# Designing a minibinder against a Nocardia STAS domain

The target is a STAS domain-containing protein from Nocardia, possibly a single domain of a longer chain.

Target sequence: MGQVDFATHDAWETALAQLPAAPDVHLELSELTFIDTHGTLILVEATNQTAKGRRVVLHNPPLTLVRILELFWPSLPSIEVDPA

The starting binder has 93 residues: GSRRYRVYFYPAGDDEEPEVIDEDNYIVVENPDGVLMTIYLEDGGRINLFVFRDDDTGEWEAEVFGDDDRDVEVRVSEEDGVLNIEIYEYEPQ

Here is the predicted structure of the unmutated complex.
Amino acid sequence: MGQVDFATHDAWETALAQLPAAPDVHLELSELTFIDTHGTLILVEATNQTAKGRRVVLHNPPLTLVRILELFWPSLPSIEVDPA
Amino acid sequence: GSRRYRVYFYPAGDDEEPEVIDEDNYIVVENPDGVLMTIYLEDGGRINLFVFRDDDTGEWEAEVFGDDDRDVEVRVSEEDGVLNIEIYEYEPQ
């Protein structure tokens, strides 16, 4: 039951800032039902801050998120979508 | 300058007035392939759009996504360097 929009961008950014310092970070997104364009940008920027040899794997992302990534960030090495 | 936008929402219902979406109530991300927009409506609704130009015709088009099959149609036109984005809602009945 999660949404990323004007009301929740700060909470989303805060949660992403707490991602562990690990080679592979896994995000379970099956409860995320909506994300806007700015929310996706926040995710992309958060993955870039962990990038140096690390990646973030998105499990069960909403189709909206997948579509935005395909349209604007189709080749990010730091983000993997599962199922790909 | 950056590209300018005019955004209008036409609610379902004969008695409803068009809503002019103020620039504080939409988000735009641009790249060479097109424009991603999120539109926040007065009723709390949210609409994600991908706005792009058809390479063959030169006309602007829009794809609506992430709004759970809400019945809207989007018309895009360009006038004097401004993209006019008109969102028409159909009644769900």

The target site combines helical residues (His9, Thr37, His38, Leu41, Thr64, Arg67, Ile68, Leu71, Phe72) with loop residues (Gln3, Asp5, Phe6, Phe34, Ile35, Asp36, Trp73). All structures and outcomes here come from prediction, with no binding measured. Each mutant is compared with the parent sequence, meaning the best design so far, and every edit is in the binder.

## 1. F65L

F65L gives a better predicted binder. The starting design cannot be placed reliably on the target, whereas Leu65, on strand 5, lies against target Leu71 and forms a backbone hydrogen bond to target Thr64. The smaller, more flexible side chain may fit more easily, though there are no earlier contacts to compare. This mutant becomes the parent sequence.

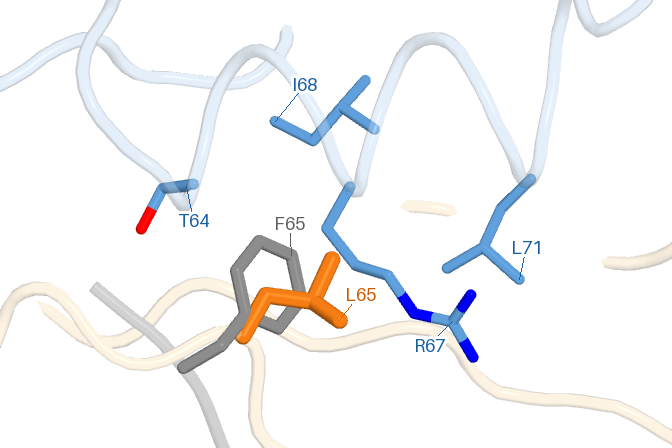
F65L near target Thr64, Arg67, Ile68 and Leu71, with the old side chain gray, the new one orange and target residues blue. Only one of the repeated predictions is pictured each time, with dashes for its possible hydrogen bonds; the text counts only contacts that most of the models share.

## 2. Y40R/D67K

There is reason to expect that Y40R/D67K weakens binding. Tyr40, on strand 3, rests against target Asp5 and Phe6 and hydrogen-bonds to target Asp36; arginine keeps only the Phe6 contact. The binder's loop residue Asp67 hydrogen-bonds to target Thr64, while lysine finds no lasting partner. Either loss could be responsible, and neither edit is kept.

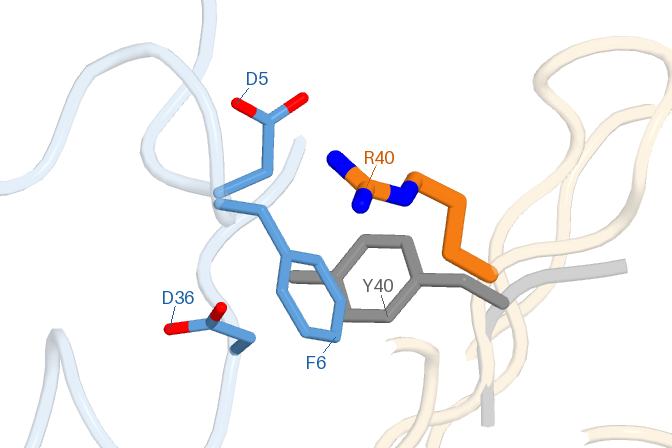
Y40R beside target Asp5, Phe6 and Asp36.

## 3. N25R/V29I

The N25R/V29I variant is predicted to engage the target more strongly than the parent sequence. On strand 2, Val29 touches target Phe72, and the longer isoleucine also reaches Thr37 and Leu41. In a binder loop, Asn25 only grazes target Phe6 and arginine makes no consistent contact; binder Ile27 also leaves Phe6. Fuller hydrophobic packing at 29 is a plausible cause, but the edits are not separated. Both carry forward.

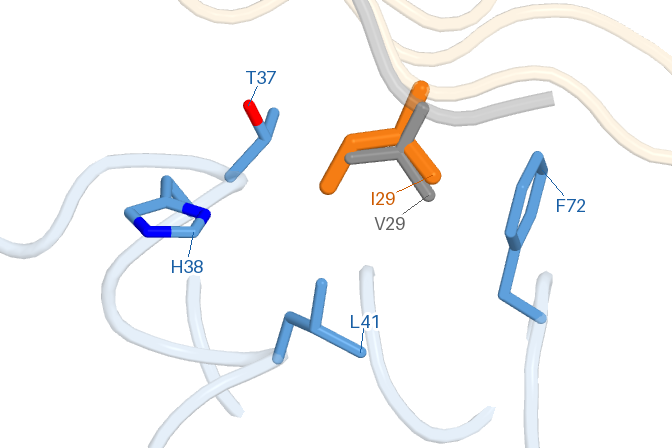
V29I among target Thr37, His38, Leu41 and Phe72.

## 4. R46E

In the model, R46E renders the binder less sticky toward the target. Arg46, on strand 4, forms a salt bridge with target Asp5, hydrogen-bonds to Gln3 and leans on Phe34. Glutamate keeps the Gln3 and Phe34 contacts but brings a negative charge close to Asp5, and binder Tyr40 loses its hold on that aspartate. Repulsion probably explains the decline, and Arg46 stays.

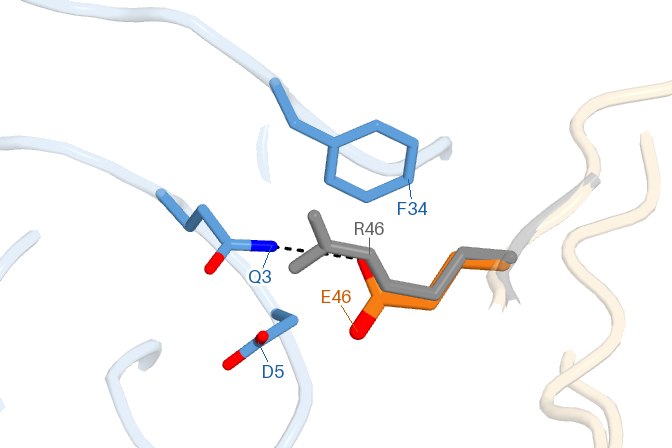
R46E with target Gln3, Asp5 and Phe34.

## 5. E30K/G34V/Y40Q/R46E

E30K/G34V/Y40Q/R46E gives a far worse predicted binder. It has no dependable placement, so new contacts cannot be read. In the parent sequence, Glu30 (strand 2) and Gly34 (strand 3) just brush target Phe72, while Tyr40 and Arg46 hold the target's loops around Asp5. R46E is already unfavorable alone, and removing the tyrosine may compound that, but the blame cannot be divided. All four edits are dropped.

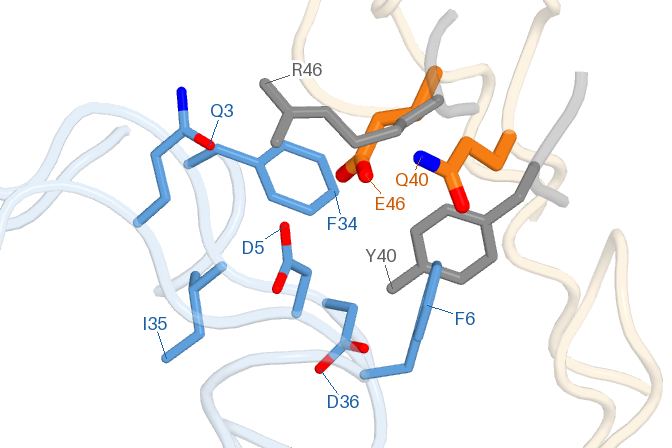
R46E and Y40Q, laid onto the earlier design's pose, near target Gln3, Asp5, Phe6, Phe34 and Asp36.

## 6. N48I

N48I is expected to make binding neither stronger nor weaker. Asn48, on strand 4, contacts target Phe34 and Thr64 and hydrogen-bonds to the backbone of Ile35. Isoleucine keeps only Phe34, and binder Arg46 loses its salt bridge to target Asp5. A greasier surface against the aromatic ring may offset these losses. The parent sequence is unchanged.

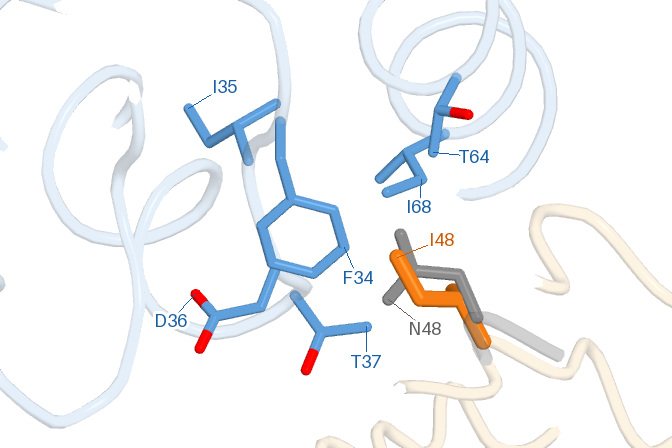
N48I near target Phe34, Ile35 and Thr64.

## 7. I29L

The I29L variant engages the target about as strongly as the parent sequence in the prediction. Leucine still meets target Thr37 and Phe72 but trades Leu41 for Trp73. Binder Ile27 gains contact with target Thr37, and Tyr40 settles against target Asp36. The patch seems to accept either isomer, and Ile29 is retained.

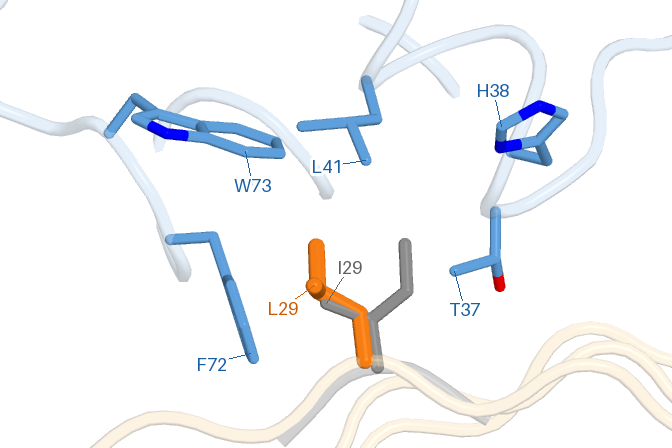
I29L among target Thr37, Leu41, Phe72 and Trp73.

## 8. G66H

G66H renders the modelled binder stickier toward the target. Gly66, on strand 5, hardly reaches target Thr64, whereas histidine sets its ring against target Phe34. Binder Asn48 swaps packing for a hydrogen bond with Thr64, and Arg46 loses its salt bridge to target Asp5. Covering Phe34 where glycine has no side chain likely outweighs that loss. His66 joins the parent sequence.

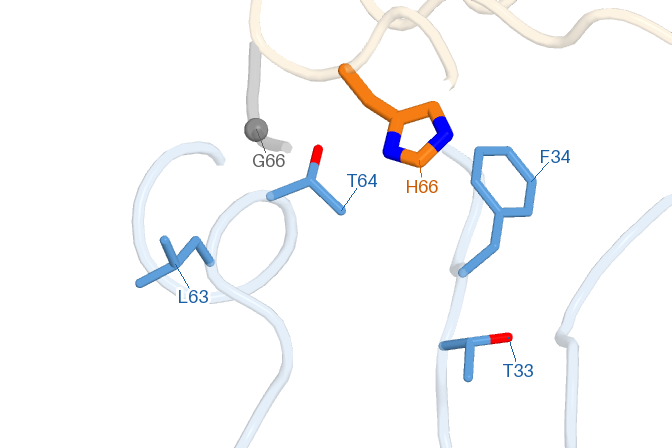
G66H beside target Phe34 and Thr64.

## 9. E30Q

E30Q brings essentially no change in predicted binding. Glutamate and glutamine both skim target Phe72, which suggests that the negative charge matters little at this edge of the interface. The edit is not adopted.

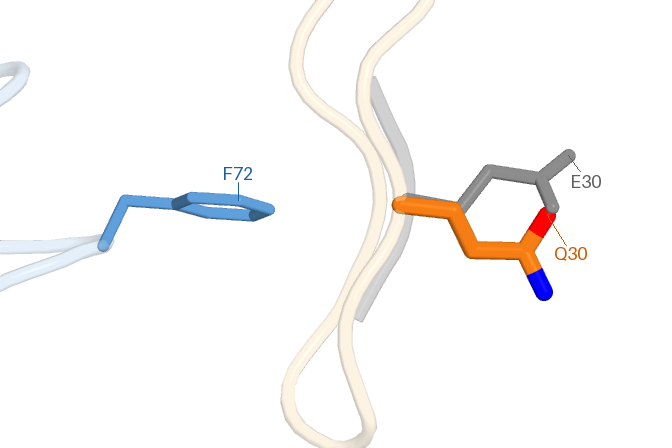
E30Q next to target Phe72.

## 10. L36H

There is reason to expect that L36H makes binding much weaker. Leu36, on strand 3, nestles against target Thr37, Ile68 and Phe72. Histidine keeps these neighbors and adds a hydrogen bond to Thr37, which binder Ile27 now touches too, so the contacts alone do not explain the drop. A polar ring is probably costly to bury in this largely hydrophobic patch. Leu36 stays.

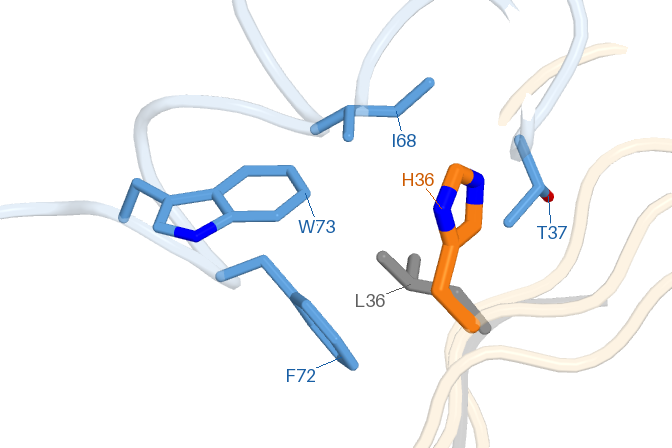
L36H among target Thr37, Ile68, Phe72 and Trp73.

## 11. S2P/I29Q/E30S/N48I

The S2P/I29Q/E30S/N48I variant is computed to engage the target more strongly than the parent sequence. Gln29 preserves isoleucine's contacts with target Thr37, Leu41 and Phe72, and its amide can supply the new hydrogen bond to the Thr37 backbone. Ile48 stays on target Phe34 but gives up asparagine's hydrogen bonds to Ile35 and Thr64. Ser30, like glutamate, only brushes target Phe72, and loop position 2 has no stable contact before or after.

The bond from Gln29 is an attractive explanation, especially as N48I alone was neutral in an earlier parent sequence, but no mutant isolates it. All four edits carry forward.

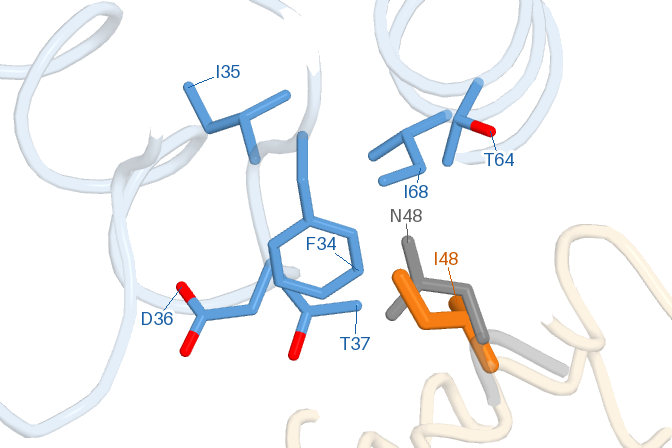
N48I near target Phe34, Ile35, Asp36 and Thr64.

## 12. S30N

S30N leaves the binder less sticky toward the target in the model. Both residues make only glancing contact with target Phe72, but neighboring Gln29 in the binder loses its packing on that ring. The larger side chain may disturb how strand 2 sits. Ser30 is kept.

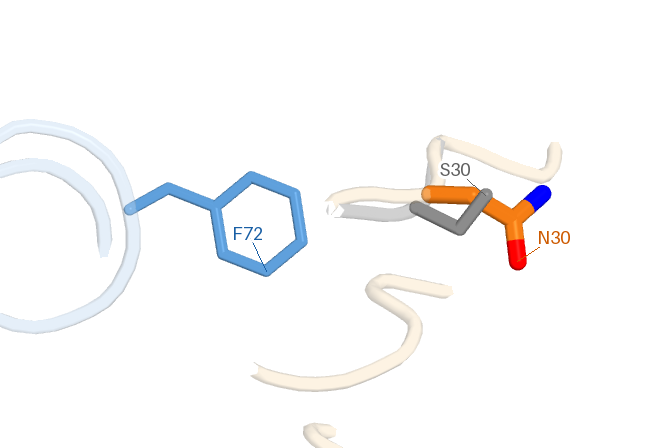
S30N next to target Phe72.

## 13. H66G

H66G gives a far worse predicted binder. Restoring glycine removes the contact with target Phe34 and leaves only a faint touch on Thr64, while binder Gln29 comes away from target Phe72. This reversal supports the value of His66 in a second background, and the histidine remains.

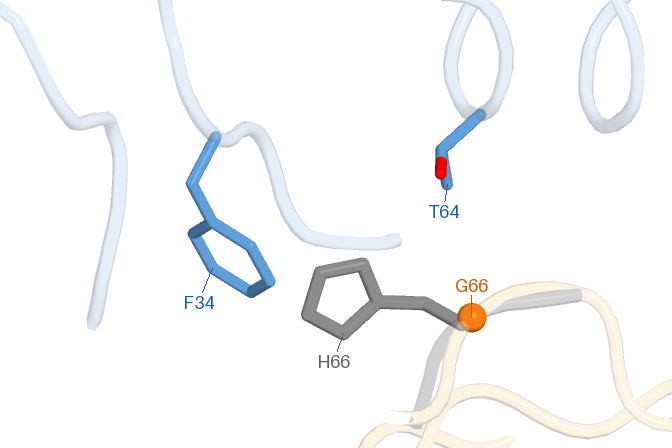
H66G beside target Phe34 and Thr64.

## 14. S30H

S30H is expected to make binding weaker. Histidine, like serine, scarcely meets target Phe72, and binder Gln29 again loses that ring. With Gln29 present, both larger replacements for serine have the same indirect effect, suggesting that a small residue suits position 30 in this setting. The edit is discarded.

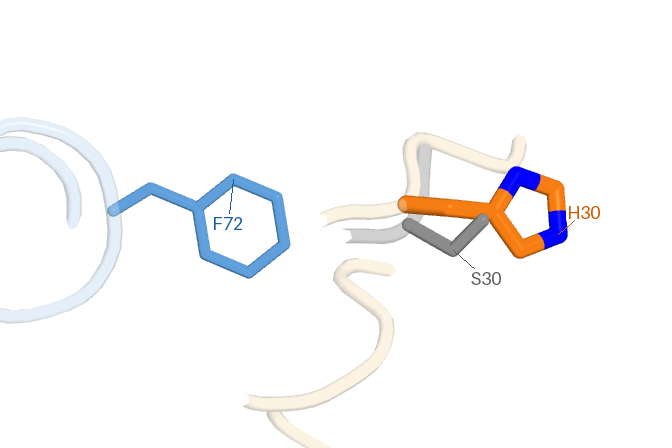
S30H next to target Phe72.

## 15. I27M

The I27M variant is predicted to engage the target less strongly than the parent sequence. Ile27, on strand 2, lies against target His38, and methionine extends to His9 and Asp36 as well. The wider reach does not explain the decline; perhaps a flexible chain among polar groups gains little, while the branched isoleucine better supports the strand. Ile27 stays.

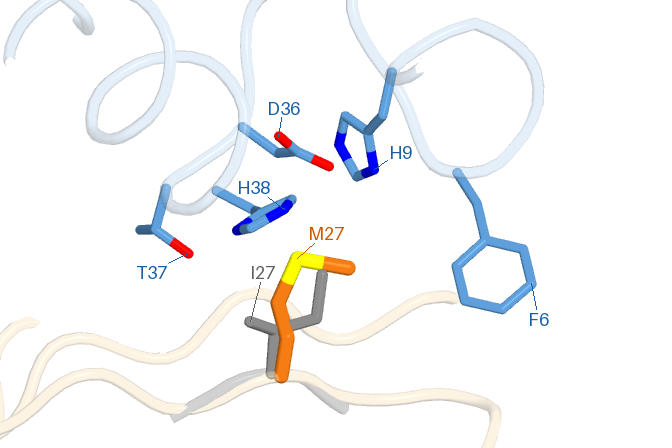
I27M near target His9, Asp36 and His38.

## 16. Q29E/L65F

Q29E/L65F renders the modelled binder far less sticky toward the target. Glu29 keeps target Thr37 and Leu41 and gains a hydrogen bond to His38, but loses Phe72 and the bond to the Thr37 backbone. Phe65 adds target Ile68 to leucine's contacts with Arg67 and Leu71. A charge beside hydrophobic residues may be costly, and the phenyl ring may crowd the helix, consistent with the first mutant. The effects cannot be separated, and neither edit is kept.

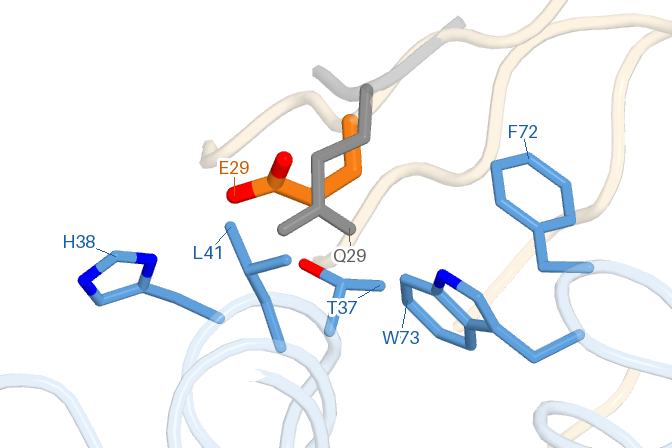
Q29E among target Thr37, His38, Leu41 and Phe72.

## What this target wants

The best design is mutant 11, which has a confidently modelled interface and is predicted to bind far better than the start. Relative to that start, it carries S2P/N25R/V29Q/E30S/N48I/F65L/G66H.

Final sequence: GPRRYRVYFYPAGDDEEPEVIDEDRYIVQSNPDGVLMTIYLEDGGRIILFVFRDDDTGEWEAEVLHDDDRDVEVRVSEEDGVLNIEIYEYEPQ

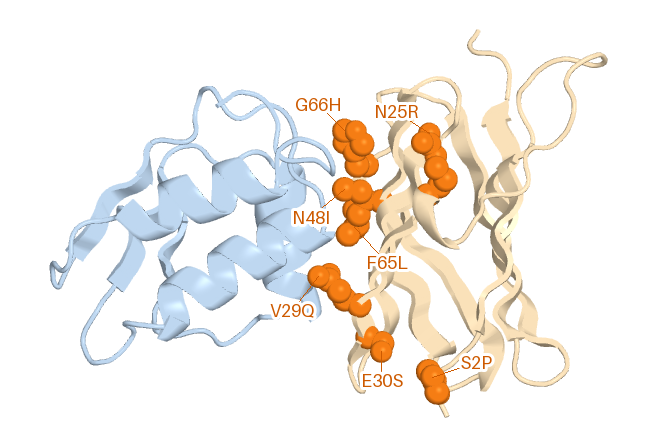
The final complex, with the target pale blue, the binder pale orange and side chains that differ from the start as orange spheres.

The predictions favor hydrophobic cover for the target's helical patch. Binder Leu36 meets target Thr37, Ile68, Phe72 and Trp73, Phe50 covers Leu71 and Phe72, and Leu65 lies on Arg67 and Leu71. Position 29 suits an uncharged side chain that reaches target Phe72, with glutamine also bonding to the Thr37 backbone. Target Phe34 is best covered by a ring at binder position 66, as histidine shows, alongside Ile48 and Arg46.

Polar contacts surround these patches: binder Tyr40 bonds to target Asp36, Arg46 to Gln3, Thr38 to Thr37, and Glu63 pairs with Arg67. Thr38, Phe50 and Glu63 are never varied, so their importance is inferred from structure alone.

The predictions disfavor histidine at binder position 36, a negative charge at 46, glycine at 66, methionine at 27, and asparagine or histidine at 30 beside Gln29. Phenylalanine at 65, glutamate at 29 and replacing Tyr40 or Asp67 also look risky, although the last three appear only in combinations. An added contact is favored only when its chemistry suits the surface it meets.